The target is a bacterial S1 RNA-binding domain-containing protein.

Target sequence: MELQPDEAVVGEVTAIKPYGAFVKLVTGDIGMIHISEIAPEYVRDISQYLSVGQKVVVKIIGRNEEGKYNLSLKRVSRQDHDAALFHSEVTQVKKALDERLAALDETIKELVSRRGKQPERESLTTWLASVKREKQELERRQGWRLRFYEPYWSQLAEEGSMASAPTQEVESESQEQPEGEADE

Starting minibinder: MSKKERKEKLEKQIDELSKEYAEAIEEFNKKLKKSKSKEEKLKILLKAMKVDKEFDKMFKKIFKKLAE

Structure prediction before any mutation:
């Protein structure tokens, strides 16, 4: 899906050049922040503002002939920043949860098969019970998450994979980024 | 400690953590109901996600021990 001008998106700095910083967006797309778009003041050295590996929120200002996005850091409002972070985090949480549930389902399927072949093996029954317990707890937490995040879950479902925030009305304070992601 | 006793202790820890999680989410839900703007709601949601991720780490650790 094509990102639109004025949308704010989370990305990671992949390279810094004298003329700009390259960013890989959470959507998988690639873009560049021109040196003139780093900060409102004159920027002499981009490495004083950004580091490779740094996560940033950037605003789409256009697309070049090669299909890469032109990005701005200086045009990102606090509201843009917080909305993009929330949208990205909701997407990551949903994906990680779906993947974990699928992995637990596969493990349960395997253990049921093994137990069917070795029905008196107590270690298999114990192992199966523990995996089912983990799945049950994860589903329970998923229920609370859906109710809690529902306004933004519903917006994501209607719009598909768009990175734009569903609504952006007023400034917000900075927050620490969530640390969690899909862990192994 | 026996294998049975260790399992029972871990199961108790899971139950206690699940209760703490439900209480934490309910507190954020109360704050959301009282909030007046989308900006306030967004701040609350971001804080809740940080807390939610911390609980995910704690559950993962306990379930790892339970699975041996």
């Amino acid at each position: 899906m094509e990102l639109q001008p004025d949308e704010a998106v989370v990305g990671e700095v992949t390279a810094i050049k004298p003329y700009g910083a390259f960013v890989k967006l959470v959507t998988g797309d690639i873009g560049m922040i021109h040196i003139s778009e780093i900060a409102p003041e004159y920027v002499r050295d981009i490495s004083q503002y950004l580091s490779v590996g740094q996560k940033v929120v950037v605003k789409i200002i256009g697309r070049n002939e090669e299909g890469k996005y032109n990005l701005s850091l200086k045009r990102v409002s606090r509201q843009d920043h917080d909305a993009a972070l929330f949208h990205s985090e909701v997407t990551q949480v949903k994906k990680a949860l779906d993947e974990r549930l699928a992995a637990l389902d596969e493990t349960i399927k395997e253990l049921v098969s093994r137990r069917g072949k070795q029905p008196e093996r107590e270690s298999l029954t114990t192992w199966l019970a523990s995996v089912k317990r983990e799945k049950q707890e994860l589903e329970r937490r998923q229920g609370w998450r859906l109710r809690f995040y529902e306004p933004y879950w519903s917006q994501l479902a209607e719009e598909g994979s768009m990175a734009s925030a569903p609504t952006q009305e007023v400034e917000s304070e900075s927050q620490e980024q969530p640390e969690g992601e899909a862990d192994e | 400690m026996s294998k049975k006793e260790r399992k029972e202790k871990l199961e108790k820890q899971i139950d206690e953590l699940s209760k703490e999680y439900a209480e934490a989410i309910e507190e954020f839900n109360k704050k959301l109901k009282k909030s007046k703007s989308k900006e306030e709601k967004l701040k609350i949601l971001l804080k809740a996600m940080k807390v939610d991720k911390e609980f995910d780490k704690m559950f993962k650790k306990i379930f790892k021990k339970l699975a041996e």

All structures and binding effects described here are predicted by computation, not measured in a laboratory.

## Design 1

Q: How do Y21F in binder helix 1 and M49P in helix 2 affect the starting design, the first incumbent?

A: They are predicted to impair binding greatly, and no reliable pose emerges. Tyr21 lay against target Arg141 and Trp144, and Met49 against a largely hydrophobic patch including target Phe86, Val90 and Tyr149. Proline probably disrupts the helix and forfeits that packing, though neither edit is tested alone.

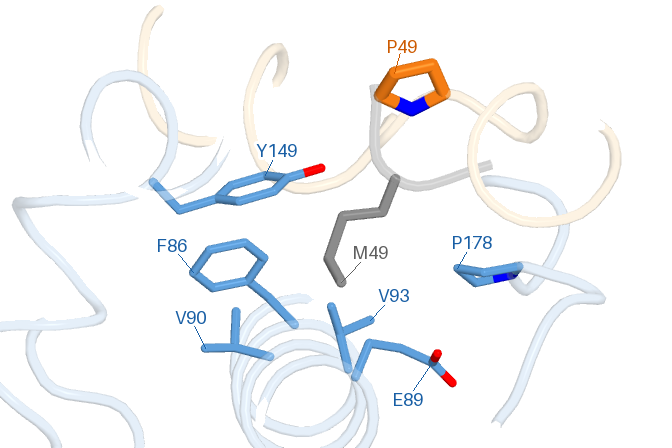
M49P overlaid on the earlier pose near target Phe86, Glu89 and Tyr149, with the old side chain gray, the new one orange and target residues blue. These views use one predicted model apiece and draw its polar contacts as dashes; the text follows the consensus of the predictions, so the two can differ.

## Design 2

Q: What follows from L42Q and K50R, both in helix 2?

A: Predicted binding is about unchanged, so the incumbent stays. Leu42 packed against target Asp82, Ala83 and Phe86, while polar Gln42 only grazes the last two. Neither residue at binder position 50 holds a lasting contact. The pose shifts and binder Asp56 gains a salt bridge to target Arg100, perhaps offsetting lost packing.

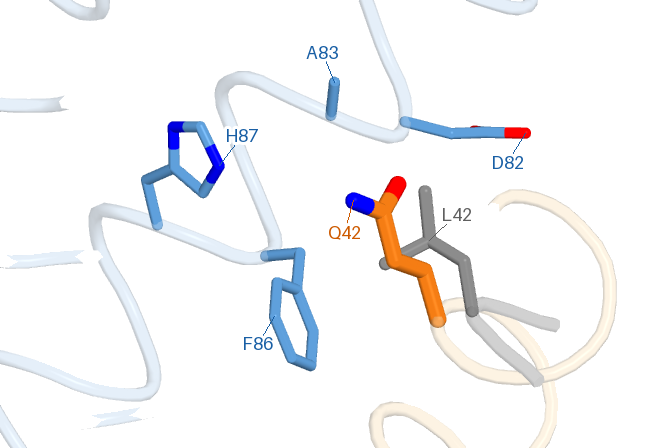
L42Q beside target Asp82, Ala83 and Phe86.

## Design 3

Q: How does F28I in helix 1 fare with D52Q and D56Q in helix 2?

A: The design scores far below the incumbent, without a dependable pose. Phe28 rested on target Phe148. Both aspartates paired with target Arg145, and Asp56 also with Arg141. Neutral glutamines cannot form those salt bridges, a plausible cost alongside the lost ring.

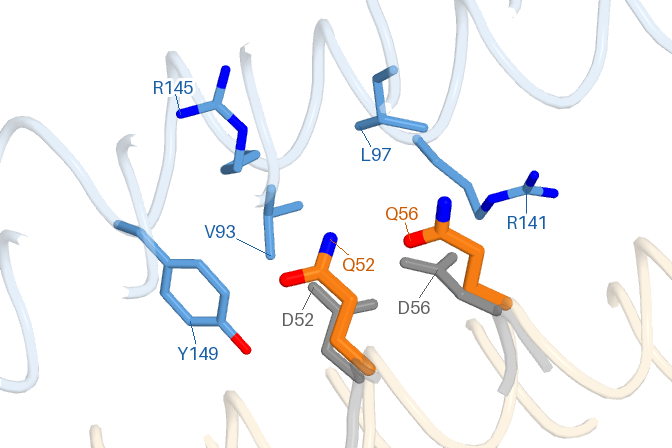
D52Q and D56Q with target Arg141, Arg145 and Tyr149.

## Design 4

Q: What do E39R, L46F and F63Y do in helix 2?

A: They make a poorer predicted binder. Glu39 hydrogen-bonded to target Gln79, whereas Arg39 sits near target Arg78, probably repelling it. In a shifted pose, Phe46 keeps target Leu85 but exchanges Asp82 and Phe86 for Glu89. Tyr63 retains phenylalanine's packing on target Arg133 and Glu134 but loses Glu137.

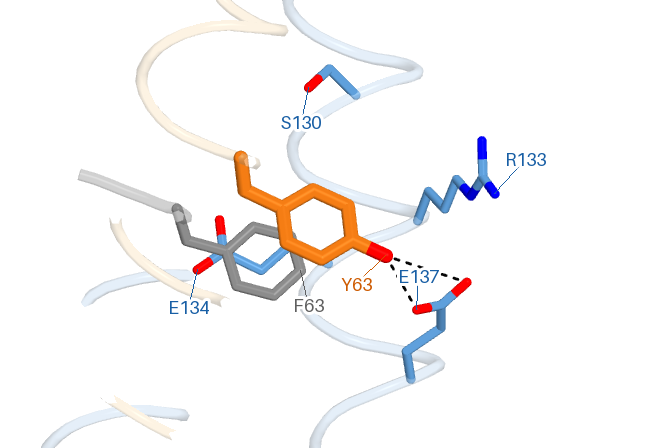
F63Y near target Arg133, Glu134 and Glu137.

## Design 5

Q: What happens with D15T in helix 1, plus L42F and F59I in helix 2?

A: The design is predicted to bind far worse. Thr15 cannot keep aspartate's salt bridge to target Arg133. Ile59 scarcely reaches target Arg141, where Phe59 covered both it and Glu137. Phe42 trades target Phe86 for Leu156. The losses are spread out, so no single edit can be blamed.

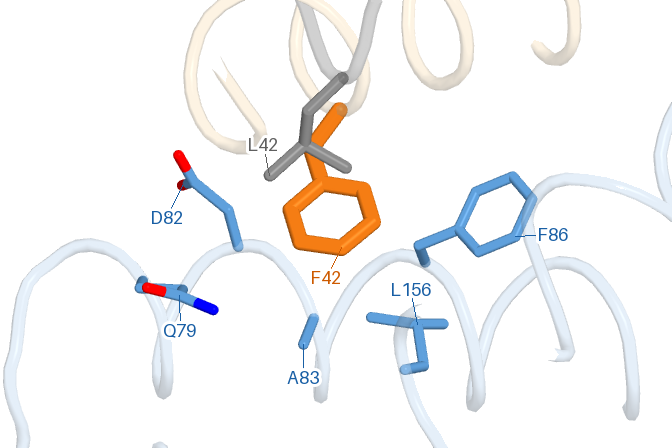
L42F among target Asp82, Ala83, Phe86 and Leu156.

## Design 6

Q: How do the helix 2 edits K43E, K53D and F63K compare with the incumbent?

A: Together they score far below it, and the pose is uncertain. Lys43 had no stable contact, but Lys53 paired with target Glu89, which aspartate would likely repel. Lys63 removes a ring that lay along the carbon stems of target Arg133, Glu134 and Glu137.

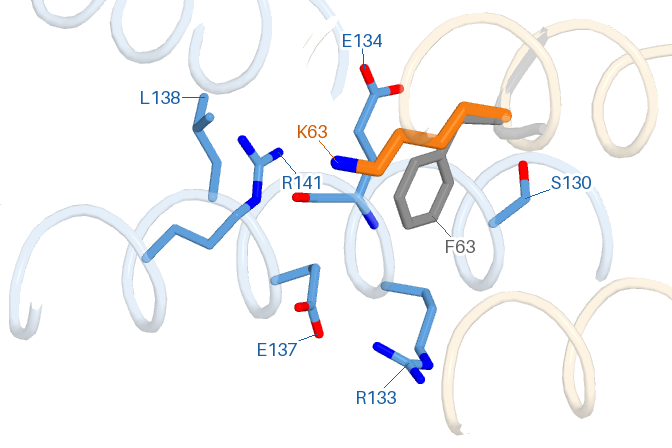
F63K superimposed on the earlier pose, with target Arg133, Glu134 and Glu137.

## Design 7

Q: What is the effect of K53N, E54R and F63E in helix 2?

A: They are predicted to impair binding. Asn53 swaps the salt bridge with target Glu89 for a hydrogen bond to Arg145, while binder position 54 stays unengaged. Glu63 replaces ring packing with salt bridges to target Arg100 and Arg141. The pose shifts, and helix 1 loses contacts with target Arg133, Glu137 and Arg141, which may outweigh the new charge pairs.

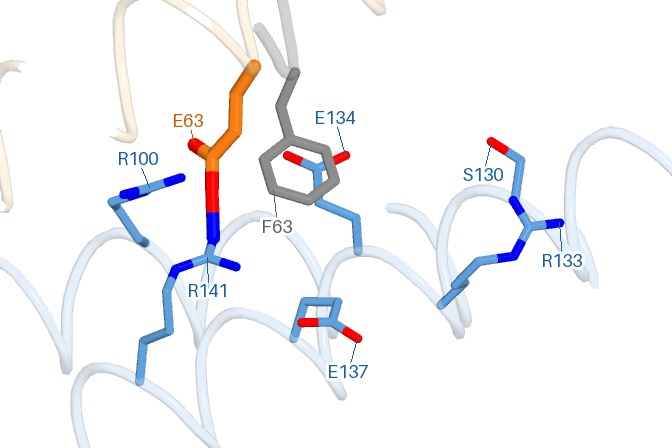
F63E with target Arg100, Glu134 and Arg141.

## Design 8

Q: What comes of I14S in helix 1 and A67Y near the end of helix 2?

A: The pair is predicted to improve binding, and this design becomes the incumbent. Ile14 only brushed the target, and Ser14 makes no lasting contact. Where Ala67 grazed target Ser130, Tyr67 packs against Trp127, Ser130, Val131 and Glu134, also hydrogen-bonding to Glu134. The ring plausibly covers surface that alanine could not reach, although both edits and a pose shift arrive together.

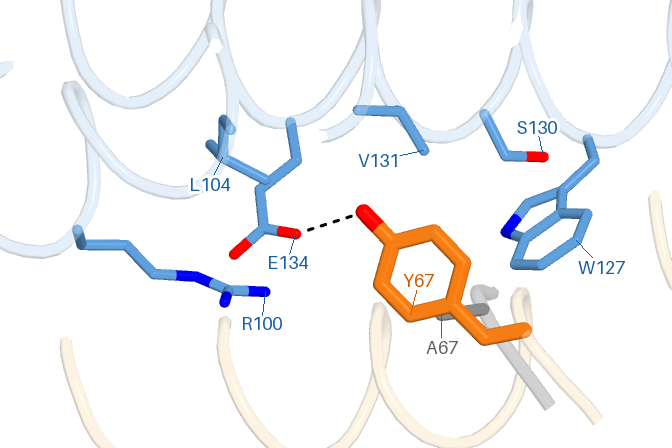
A67Y beside target Trp127, Ser130, Val131 and Glu134.

## Design 9

Q: How does the incumbent respond to D15H and Y21F in helix 1, with F63Y in helix 2?

A: The result is predicted to bind worse. His15 loses the salt bridge to target Arg133, and Tyr63 keeps target Glu134 but releases Arg133 and Glu137. Phe21 preserves tyrosine's packing and adds target Arg145, so the other edits seem likelier causes.

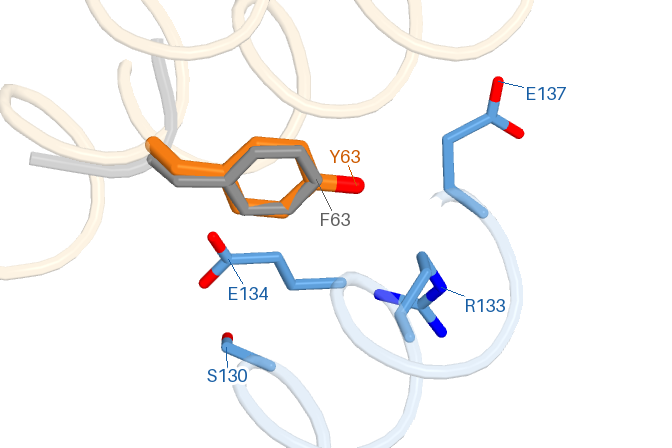
F63Y alongside target Ser130, Arg133, Glu134 and Glu137.

## Design 10

Q: What do K7E, early in helix 1, and L66E, late in helix 2, bring?

A: They give a much poorer predicted binder. Glu7 touches target Thr126 as lysine did, while Glu66 loses leucine's faint contact with target Ser130 and Arg133. The pose shifts, and binder Tyr67 loses packing on target Ser130 and Glu134. The edited residues' own contacts do little to explain so large a drop.

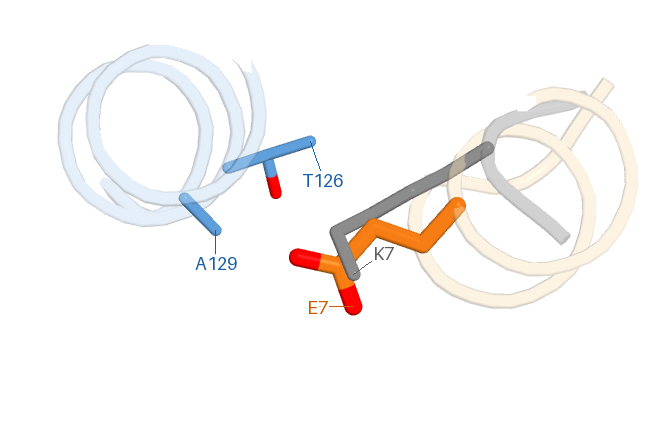
K7E near target Thr126 and Ala129, with the old binder overlaid on the new pose.

## Design 11

Q: Where do L32N in helix 1 and F63L in helix 2 leave the design?

A: It scores far below the incumbent, with no trustworthy pose. Leu32 packed against target Phe148 and Tyr152, rings that polar asparagine probably suits less well. Leu63 stays hydrophobic but lacks the flat face that spanned target Arg133, Glu134 and Glu137.

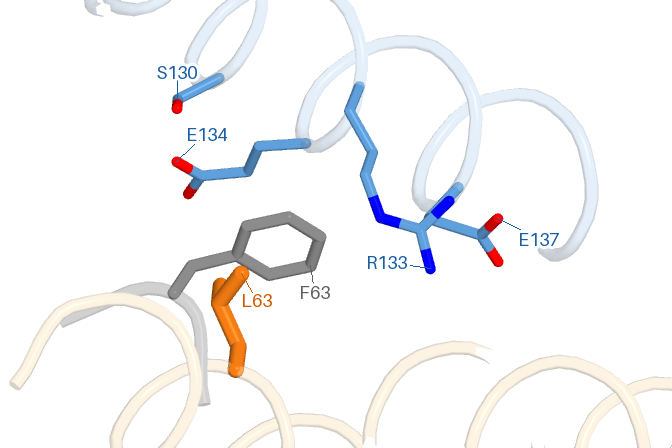
F63L with target Arg133, Glu134 and Glu137.

## Design 12

Q: What results from S14I and I25G in helix 1, together with D52F in helix 2?

A: This is a better predicted binder and the new incumbent. Asp52 formed a salt bridge with target Arg145 and a hydrogen bond with Tyr149. Phe52 instead packs against both, plus Trp144 and Phe148. Gly25 gives up most of isoleucine's contact with those last two, possibly making room for the ring. The restored Ile14 just grazes target Arg133.

As the pose shifts, binder Asp56 gains a hydrogen bond to target Gln142, and binder Tyr21 to the backbone of target Arg141. Aromatic packing may repay the lost charge pair, but no edit is isolated.

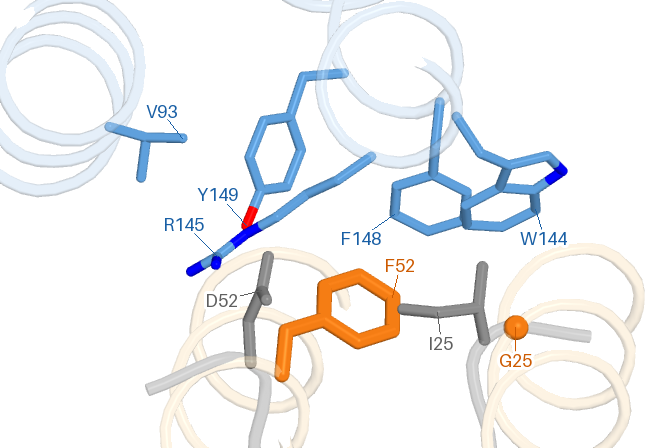
D52F and I25G around target Trp144, Arg145, Phe148 and Tyr149.

## Design 13

Q: How do N29S in helix 1 and L42F in helix 2 perform?

A: They are predicted to impair binding. The shorter Ser29 loosens asparagine's packing on target Phe148. Phe42 keeps target Ala83, Phe86 and Leu156 but loses Asp82, and binder Lys38 loses target Leu156. The ring may be too bulky here, though serine could be responsible too.

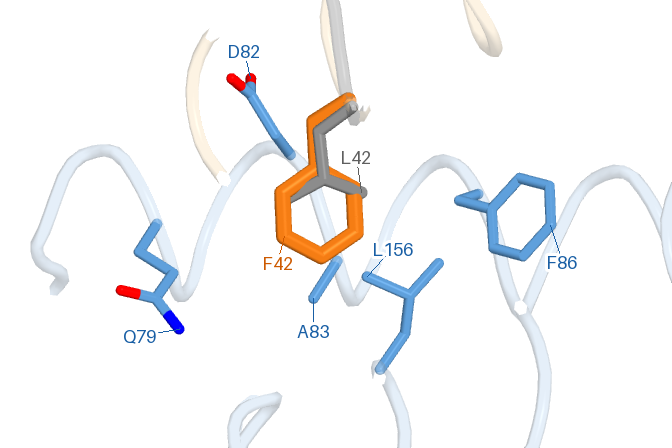
L42F near target Asp82, Ala83, Phe86 and Leu156.

## Design 14

Q: What changes with L42A, L46F and Y67F in helix 2?

A: The design scores about level with the incumbent, which stays. Ala42 keeps only target Asp82, and Phe46 matches leucine's contacts with target Asp82 and Leu85. Phe67 still covers target Ser130, Val131 and Glu134, without Trp127 or the hydrogen bond. Unless the edits offset one another, the hydroxyl at binder position 67 and a large side chain at 42 appear dispensable.

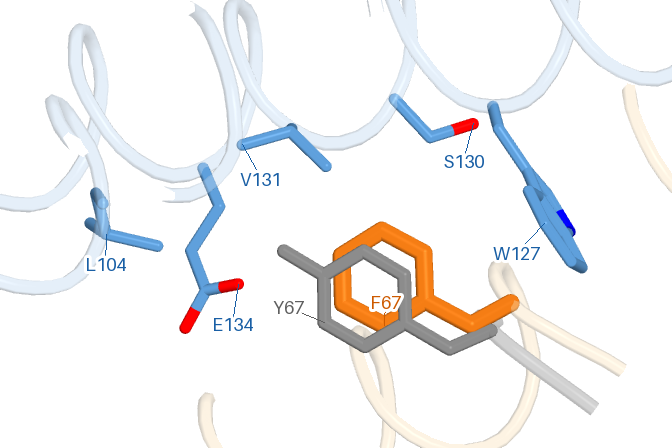
Y67F with target Trp127, Ser130, Val131 and Glu134.

## Design 15

Q: What do E11D and S18T in helix 1 do alongside E39R in helix 2?

A: The design is predicted to bind far worse, and its pose is different. Glu11 paired with target Arg133, whereas Asp11 pairs with Arg121 and hydrogen-bonds to Ser123. Binder position 18 moves from target Glu137 to Thr126, and position 39 from target Gln79 to Phe86 and Glu89. These new contacts apparently cannot replace the original fit.

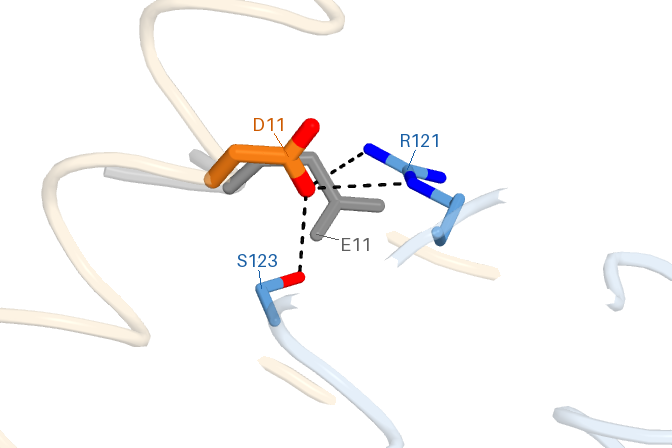
E11D beside target Arg121 and Ser123, with the old binder superimposed on the new pose.

## What the predictions favor

Design 12 is the best overall. It carries I25G, D52F and A67Y, has a confidently modelled interface, and is predicted to bind far better than the starting design.

Final sequence: MSKKERKEKLEKQIDELSKEYAEAGEEFNKKLKKSKSKEEKLKILLKAMKVFKEFDKMFKKIFKKLYE

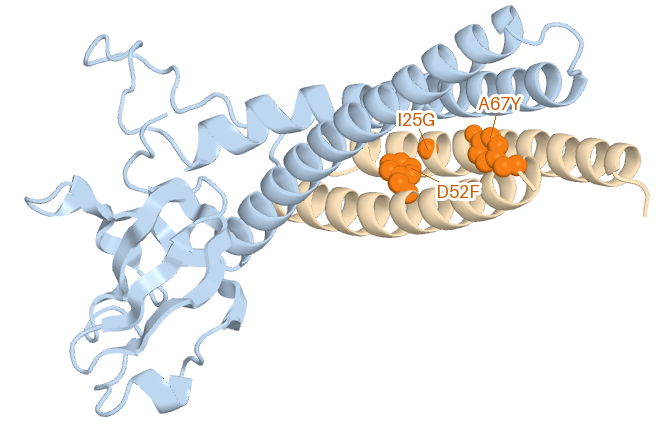
The final complex, with the target pale blue, the binder pale orange and side chains that differ from the start as orange spheres.

The predictions favor hydrophobic coverage along the target's helices, though every lesson comes from combined edits. Binder Phe52, with Gly25 nearby, sits against target Trp144, Arg145, Phe148 and Tyr149, supported by binder Tyr21, Phe28, Asn29 and Leu32. Binder Leu45 and Met49 cover target Phe86. Further along, binder Phe59 and Phe63 lie over the stems of target Arg133, Glu134, Glu137 and Arg141, and an aromatic ring at binder position 67 reaches target Ser130 and Val131.

Complementary charges accompany this packing: binder Glu11 and Asp15 with target Arg133, binder Asp56 with target Arg141 and Arg145, and binder Lys53 with target Glu89.

The predictions disfavor designs that break these pairs or replace binder Phe63, even with tyrosine or leucine. They also argue for caution with proline at binder position 49, arginine at 39, asparagine at 32, glutamate at 7 together with 66, and phenylalanine at 42, where smaller residues appear tolerated.